Biochemist: A lone phenylalanine beside a histidine stands out at this largely acidic site on the target, the 3-phenylpropionate/trans-cinnamate dioxygenase ferredoxin subunit from Bacillaceae. The binder is a nanobody, and each chain is numbered sequentially.

Target: MEGYTCIDKVESFEDGDMDNYKVNGYDILLSCVSGDFYAVEAICTHEYAELADGDLEDYFVTCPLHFACFDVRDGSVKDPPATKSLQTFEVRVEDNLIWISNSPKEVRT

Starting nanobody: QVQLQESGGGLVQAGGSLRLSCAASGRTDSIISKGWFRQAPGTEREFVAAIGPKTGYTYYADSVKGRFTISIDKAKNTVYLQMNSLKPEDTAVYYCAAIAKISERRSKLYWGQGTQVTVSS

The predicted pose of the binder on its target:
């Protein structure tokens, strides 16, 4: 799939699972919620902390460093102390394979 | 499984100090972060401080910076919150929290039962 990188199989994930991947130089968190997949930046914005080590409840990931909460669907900040949203990436599922876009989604200012 | 037990709450006059403790038990080697939250009546629970037990990084809410200090005793699996220069606005139930790995692709947020801190003016 042009413009995308294959990272894993759908069958490798259960709902509530998260894992880290590297795609075209980006560090990506993949999350599985209700059978759907969402891709955001893997590193919390102020300090090195892998969001894959956080708690995922519904669509909300809690950062393990400072307990900030983000919506994995659009990267938006749910609660302080975080103030900066996460970049997001397109996810496609084809033939039981998970593909992530090589570049983040365009952010509308 | 991780269990968290807070202690050290109580009544103190404004300007005073308290030290809270949170002892962790169970699969404590899977803990990747520990922190403190608080909740006053009629408010949402708010973040106070966090520490990474392996990295040593600390993080504080703006409202407590310079007054509160989080620290850890790895040998006792215990995190502390030293609260100095206490104000009536610090009155709340204080909750210990931990994030721990439960499988390769999943972590879980655990809570203690809470300890009451009351600061009288």
């Amino acid at each position: 799939m042009e413009g995308y990188t294959c990272i894993d199989k759908v069958e490798s994930f259960e709902d509530g699972d998260m894992d880290n991947y590297k795609v075209n130089g980006y560090d990506i968190l993949l999350s599985c919620v209700s059978g759907d997949f969402y891709a955001v930046e893997a590193i919390c914005t102020h300090e090195y902390a892998e969001l894959a080590d956080g708690d995922l409840e519904d669509y909300f990931v809690t950062c393990p460093l400072h307990f900030a909460c983000f919506d994995v669907r659009d990267g938006s900040v749910k609660d302080p102390p975080a103030t900066k949203s996460l970049q997001t990436f397109e996810v496609r599922v084809e033939d039981n394979l998970i593909w992530i876009s090589n570049s983040p989604k365009e952010v509308r200012t | 499984q991780v269990q968290l037990q807070e202690s050290g709450g109580g009544l103190v006059q404004a300007g005073g100090s308290l030290r809270l403790s949170c002892a962790a038990s169970g699969r404590t080697d899977s803990i990747i972060s520990k922190g403190w939250f608080r909740q006053a009546p009629g408010t949402e629970r708010e973040f106070v401080a966090a520490i990474g037990p392996k990295t040593g990084y600390t993080y504080y809410a703006d409202s407590v910076k310079g007054r509160f200090t989080i620290s850890i005793d790895k040998a006792k699996n215990t995190v502390y919150l030293q609260m100095n220069s206490l104000k009536p606005e610090d009155t709340a139930v204080y909750y210990c929290a931990a994030i721990a790995k439960i499988s390769e692709r999943r972590s879980k947020l655990y809570w203690g039962q809470g300890t009451q801190v009351t600061v009288s003016s």

How do they meet?

Structural biologist: Every structure and binding change here is computed from modelled interfaces, and none is measured. Nanobody F37, F47, A50 and I99 gather around target F67, while arginines in CDR3 reach a cluster of target aspartates. Each round mutates the template, the best design so far.

Biochemist: What does G52L+L109M do?

Structural biologist: G52 in CDR2 has no stable partner, and L109 in CDR3 lies against target D55 and F67. Predicted affinity increases, and both mutations enter the template. L52 meets target P64 and L65, while M109 adds target T62. Extra hydrophobic burial probably helps, though neither mutation is isolated.

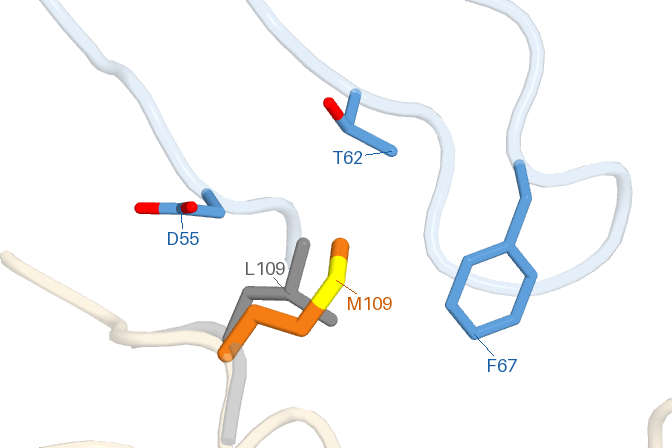
L109M beside target D55, T62 and F67, with the old side chain gray, the new one orange and target residues blue. Only one of the repeated predictions is pictured each time, with dashes for its possible hydrogen bonds; the text follows the consensus of the predictions, so the two can differ.

Biochemist: And I99Y+S107L, both in CDR3?

Structural biologist: I99 rests on target G54, P64 and F67, and S107 grazes target A52 through D55. The pair underperforms badly in silico. No reliable pose emerges, so crowding by the larger side chains is only a guess.

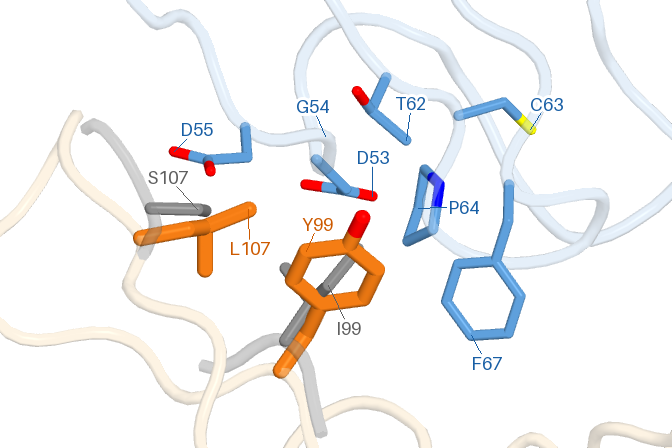
I99Y+S107L near target D53, G54, P64 and F67.

Biochemist: What about Y59T+R105S?

Structural biologist: Y59 in CDR2 touches target L65 and H66. R105 in CDR3 forms salt bridges with target D8 and D19 and lies along F13, D17 and M18. It also hydrogen-bonds to target Y21 and the backbones of S12 and M18. Predicted affinity decreases sharply. The complex is uncertain, but serine is probably too short to replace that network.

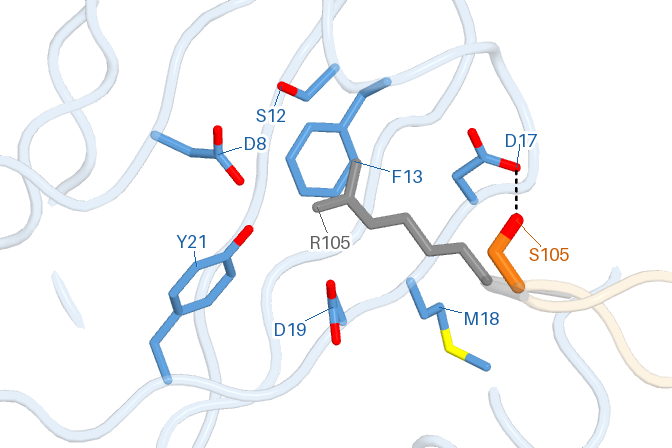
R105S among target D8, S12, M18 and D19.

Biochemist: How does Y59S+K101N fare?

Structural biologist: Y59 sits on target L65 and H66, and K101 in CDR3 pairs with target D53. The change is predicted to be harmless, but is not kept. S59 retains both neighbours and hydrogen-bonds to the backbone of target L65, perhaps offsetting the salt bridge that N101 gives up.

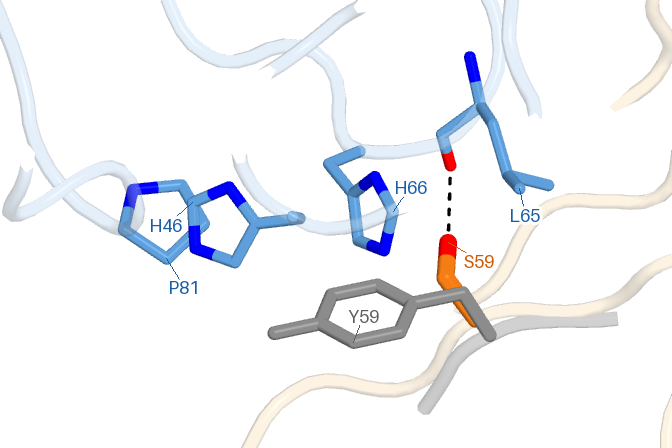
Y59S beside target L65 and H66.

Biochemist: And S33G+R106S?

Structural biologist: S33 in CDR1 hydrogen-bonds to the backbone of target P64. R106 pairs with target E14 and D17, bonds to the D15 backbone and touches G16. This is predicted to be very harmful. There is no trustworthy pose, and lost polar contacts at either position could be responsible.

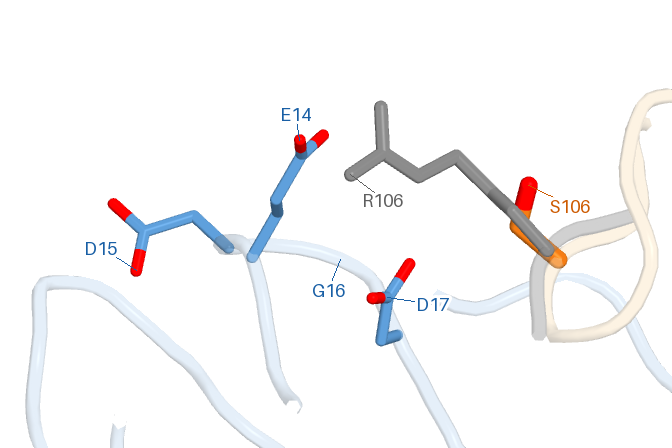
R106S beside target E14, D15, G16 and D17.

Biochemist: What happens with I99Y+M109R?

Structural biologist: I99 contacts target G54, P64 and F67, and M109 contacts target D55, T62 and F67. The variant underperforms in silico. Y99 adds target D55, and R109 forms a salt bridge there but leaves T62 and F67. Nanobody A50 and L52 lose packing too, suggesting that the ion pair cannot repay the lost hydrophobic contact.

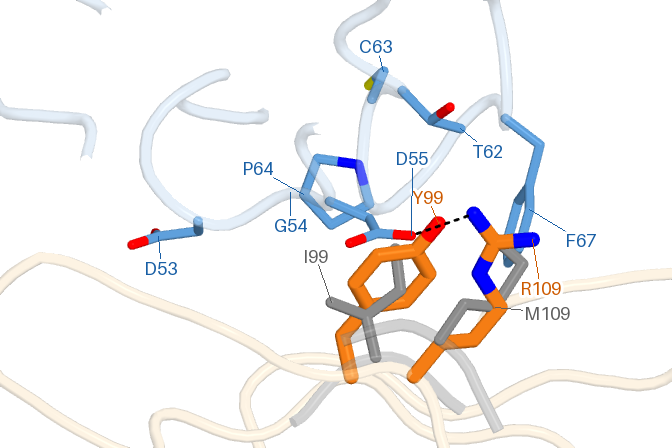
I99Y+M109R near target D55, T62, P64 and F67.

Biochemist: And L52R+Y57L, in CDR2?

Structural biologist: L52 covers target P64 and L65, and Y57 touches target Y48 and L65. Predicted affinity decreases. R52 trades its packing for a salt bridge with target D53, and L57 reaches only target L65. This patch seems to prefer nonpolar coverage to added charge.

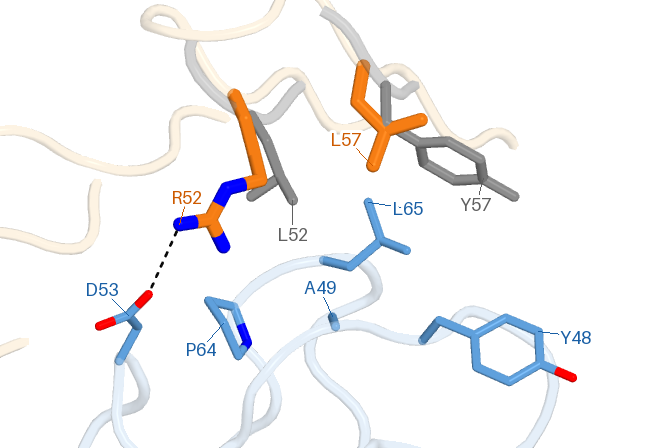
L52R+Y57L near target Y48, D53, P64 and L65.

Biochemist: What of Y59E+R105I?

Structural biologist: Y59 contacts target L65 and H66, while R105 bridges target D8 and D19. The pair is predicted to be severely harmful, with no dependable pose. Adding an acid while removing a base plausibly suits this acidic surface poorly.

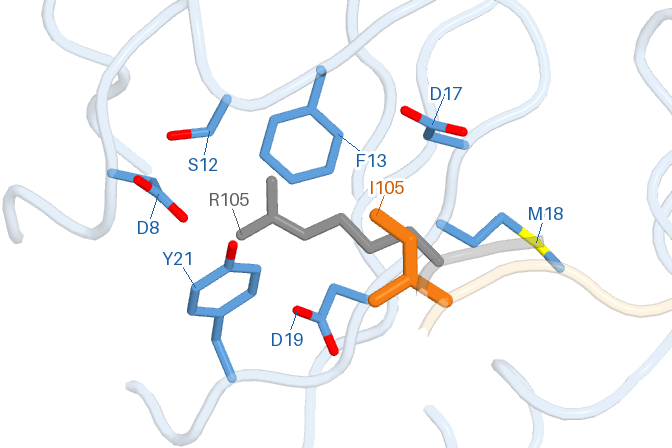
R105I among target D8, S12, M18 and D19.

Biochemist: How about A97M+R105W?

Structural biologist: A97 in CDR3 now lacks a lasting contact, and R105 holds its network around target D19. This round underperforms in silico. M97 reaches target F67. W105 keeps the backbone bond to target M18 and some packing, but loses both salt bridges and the bonds to S12 and Y21, which is the likely cost.

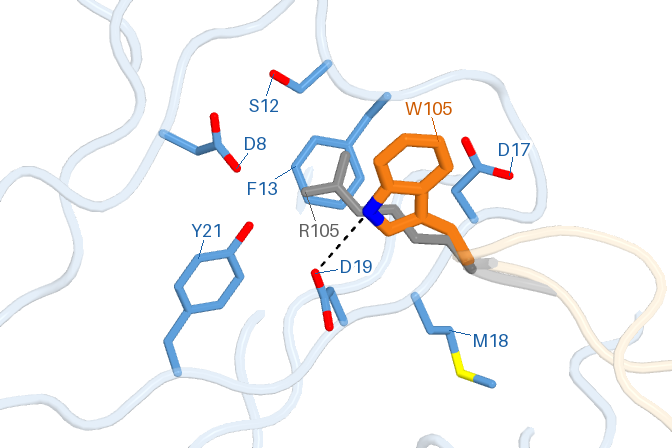
R105W among target D17, M18 and D19.

Biochemist: And I32S+R105Q?

Structural biologist: I32 in CDR1 leans on target D53, and R105 spans target D8, S12 and D19. Predicted affinity is essentially unchanged, and the template stays. S32 gains a hydrogen bond to the backbone of target D53. Q105 loses the salt bridges but keeps the bonds to target S12 and M18. A slender polar chain may preserve much of arginine's role, or S32 may compensate.

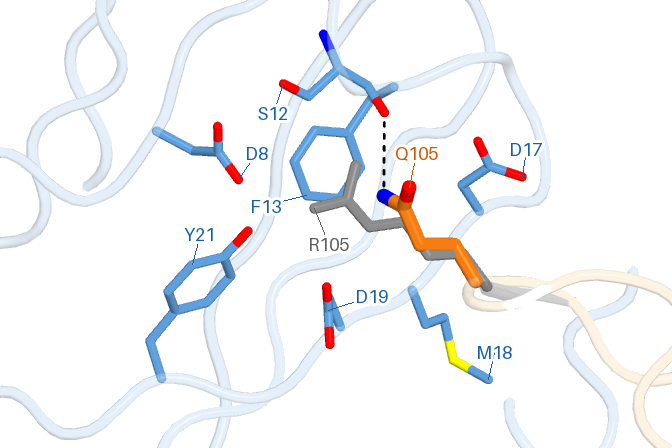
R105Q among target S12, D17, M18 and D19.

Biochemist: What does Y57H+R105S give?

Structural biologist: Y57 lies against target Y48 and L65, and R105 reaches target D8, S12 and D19. There is a large decrease in predicted affinity. No credible pose shows why, but both rounds containing R105S end this way, casting suspicion on it.

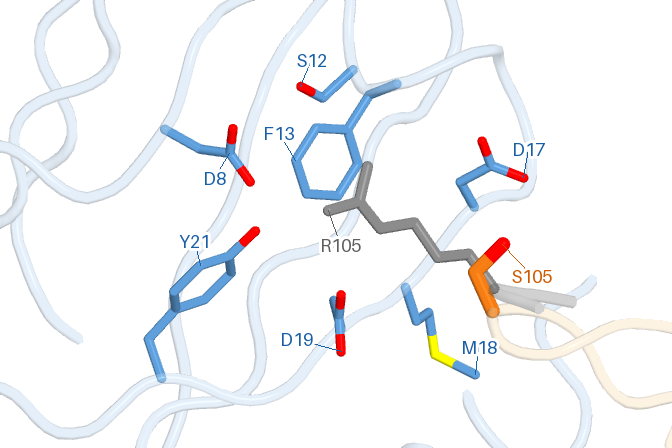
R105S near target D8, S12, D19 and Y21.

Biochemist: And I32Y+M109F?

Structural biologist: I32 touches target D53, and M109 spans target D55, T62 and F67. Together the mutations are predicted to be harmful. Y32 keeps its partner, while F109 loses target T62. Rigid rings may fit less well, though the contacts explain little.

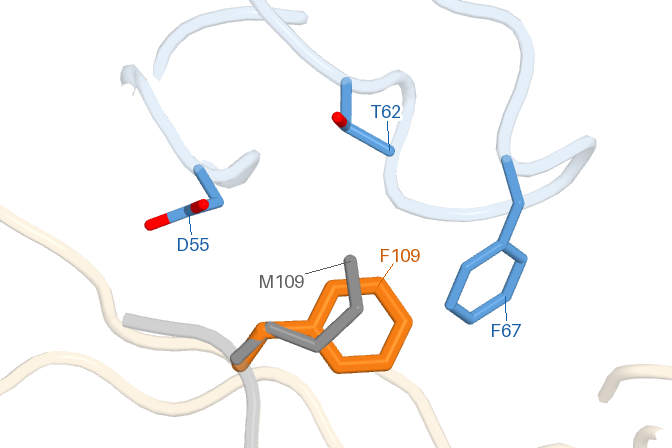
M109F beside target D55, T62 and F67.

Biochemist: What about Y57L+R105W?

Structural biologist: Y57 meets target Y48 and L65, and R105 pairs with target D8 and D19. In silico, the variant underperforms by a wide margin. Its placement is unreliable, but each mutation sheds contacts in an earlier round, and those losses may add up.

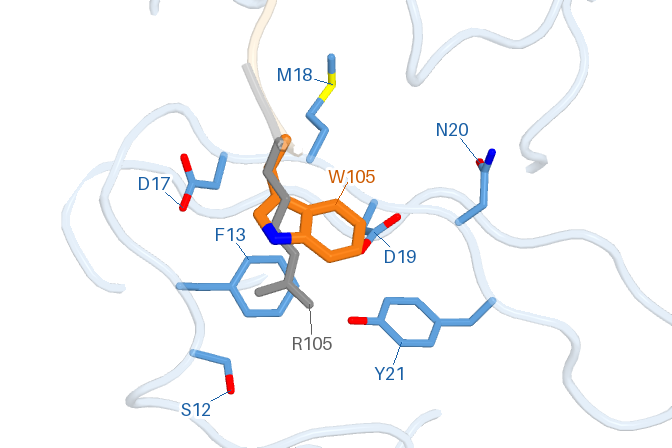
R105W, overlaid on the template's pose, near target S12, M18 and D19.

Biochemist: How does I32Q+R105Y do?

Structural biologist: I32 rests on target D53, and R105 links target D8, S12 and D19. Predicted affinity decreases. Q32 keeps its contact, but nanobody K101 loses its salt bridge. Y105, like tryptophan, misses target D8 and S12, suggesting that a ring cannot follow arginine's path.

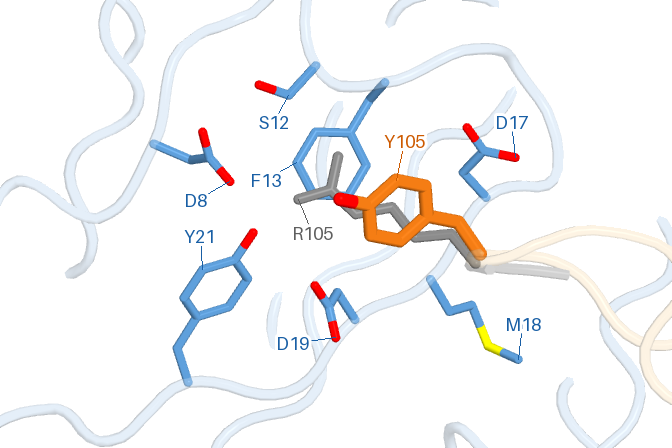
R105Y among target D8, S12, D17 and D19.

Biochemist: And Y59H+K101R?

Structural biologist: Y59 touches target L65 and H66, and K101 pairs with target D53. The variant outperforms the template in silico and replaces it. Both new residues keep those partners, and the nanobody's M109 backbone gains a hydrogen bond to target D55. The fit may be subtly better, but the contacts single out neither mutation.

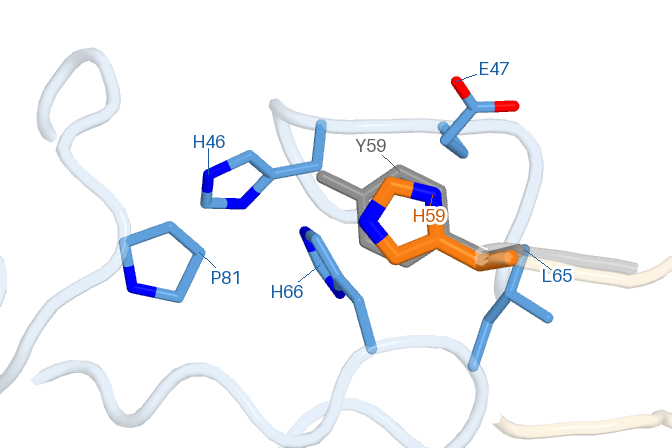
Y59H beside target L65 and H66.

Biochemist: What follows from I32V+S107L?

Structural biologist: I32 contacts target D53, while S107 skims target A52 through L56. The pair is predicted to be highly harmful. Both new residues touch target D53, and the M109 backbone bond disappears. Both rounds with S107L fare very poorly, so leucine may crowd this stretch.

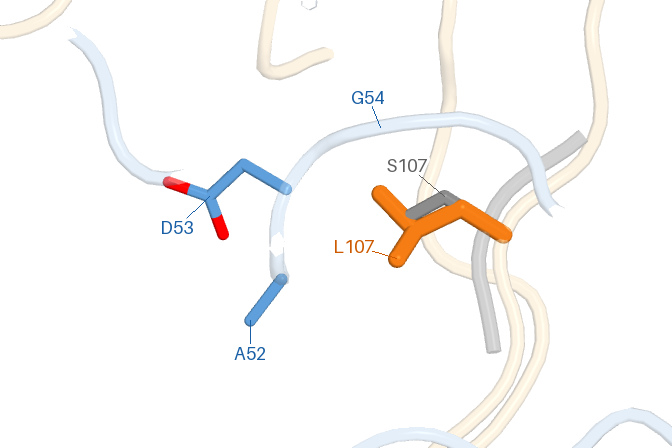
S107L beside target A52, D53 and G54.

Biochemist: And L52R+R105H?

Structural biologist: L52 sits on target P64 and L65, and R105 engages target D8, S12 and D19. Predicted affinity decreases steeply. R52 pairs with target D53 but leaves P64. H105 hydrogen-bonds to target M18 and D19, yet lacks the salt bridges and the S12 bond. Weakening two patches together probably explains the drop.

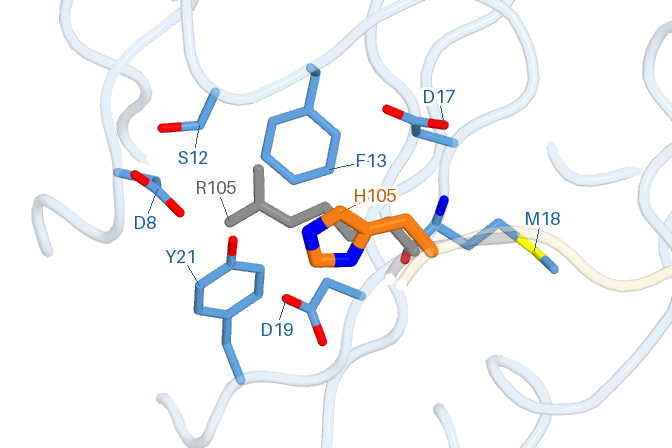
R105H among target D17, M18 and D19.

Biochemist: What does S103R+S107N do?

Structural biologist: S103 in CDR3 has no regular partner, and S107 only brushes target A52 through L56. This is predicted to be helpful, and both mutations join the template. R103 forms salt bridges with target E14 and D17, and N107 hydrogen-bonds to the backbones of target A52 and G54. Either gain could outweigh the loss of the M109 backbone bond.

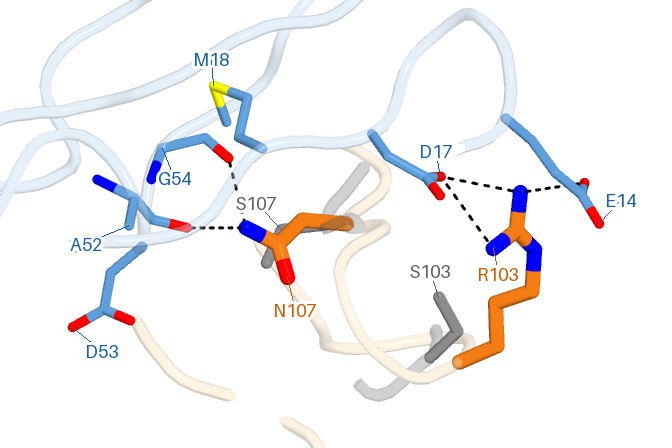
S103R+S107N near target E14, D17, A52 and G54.

Biochemist: And K54S+E104R?

Structural biologist: Neither K54 in CDR2 nor E104 in CDR3 consistently touches the target. Predicted affinity holds about level, so neither mutation is kept. S54 stays clear, and R104 just grazes target D19. Nanobody R105 gains a bond to target Y21, while R106 loses its bonds to target G16 and D17. Extra charge seems to add little without a well-placed partner.

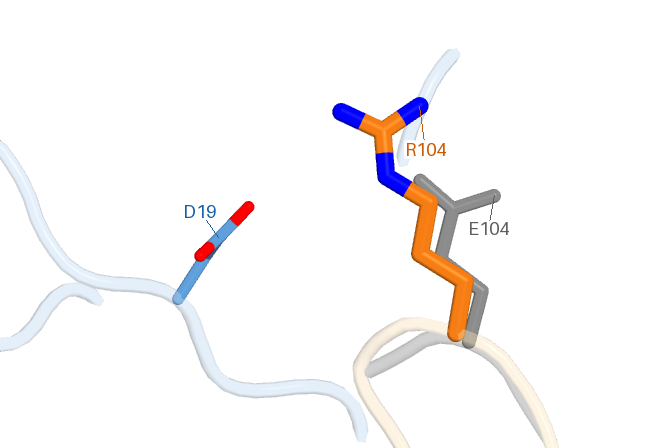
E104R near target D19.

Biochemist: Which design comes out best overall?

Structural biologist: The one carrying G52L+Y59H+K101R+S103R+S107N+L109M, which far outperforms the start in silico and has a confidently predicted interface.

Final nanobody: QVQLQESGGGLVQAGGSLRLSCAASGRTDSIISKGWFRQAPGTEREFVAAILPKTGYTHYADSVKGRFTISIDKAKNTVYLQMNSLKPEDTAVYYCAAIARIRERRNKMYWGQGTQVTVSS

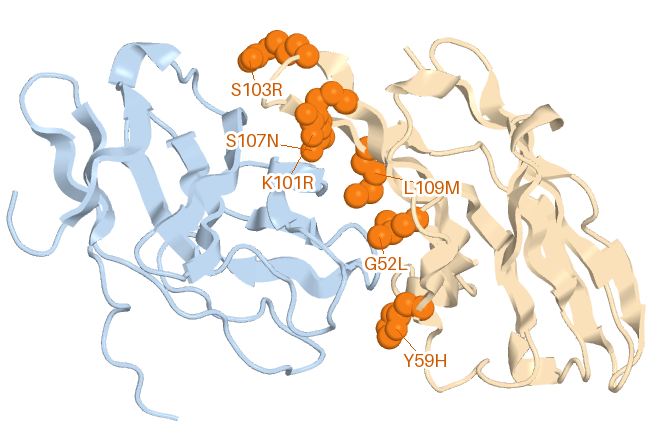
The final complex, with the target pale blue, the nanobody pale orange and side chains that differ from the start as orange spheres.

Biochemist: So what does this target want from a binder?

Structural biologist: The predictions favor hydrophobic cover over target P64, L65 and F67, supplied by nanobody F37, F47, A50, L52, I99 and M109. At the rim, Y57 meets target Y48, H59 meets target H66, and S33 bonds to the target backbone.

They also favor arginines that reach specific acids: R101 to target D53, R103 and R106 around target D17, and R105 between target D8 and D19. Position 105 appears to need a long, slender hydrogen-bond donor, and position 107 a compact polar residue such as asparagine.

They disfavor rings or short side chains at 105, leucine at 107, tyrosine at 99, and trading packing for charge at 52 or 109. Since the mutations all come in pairs, each of these preferences remains an inference.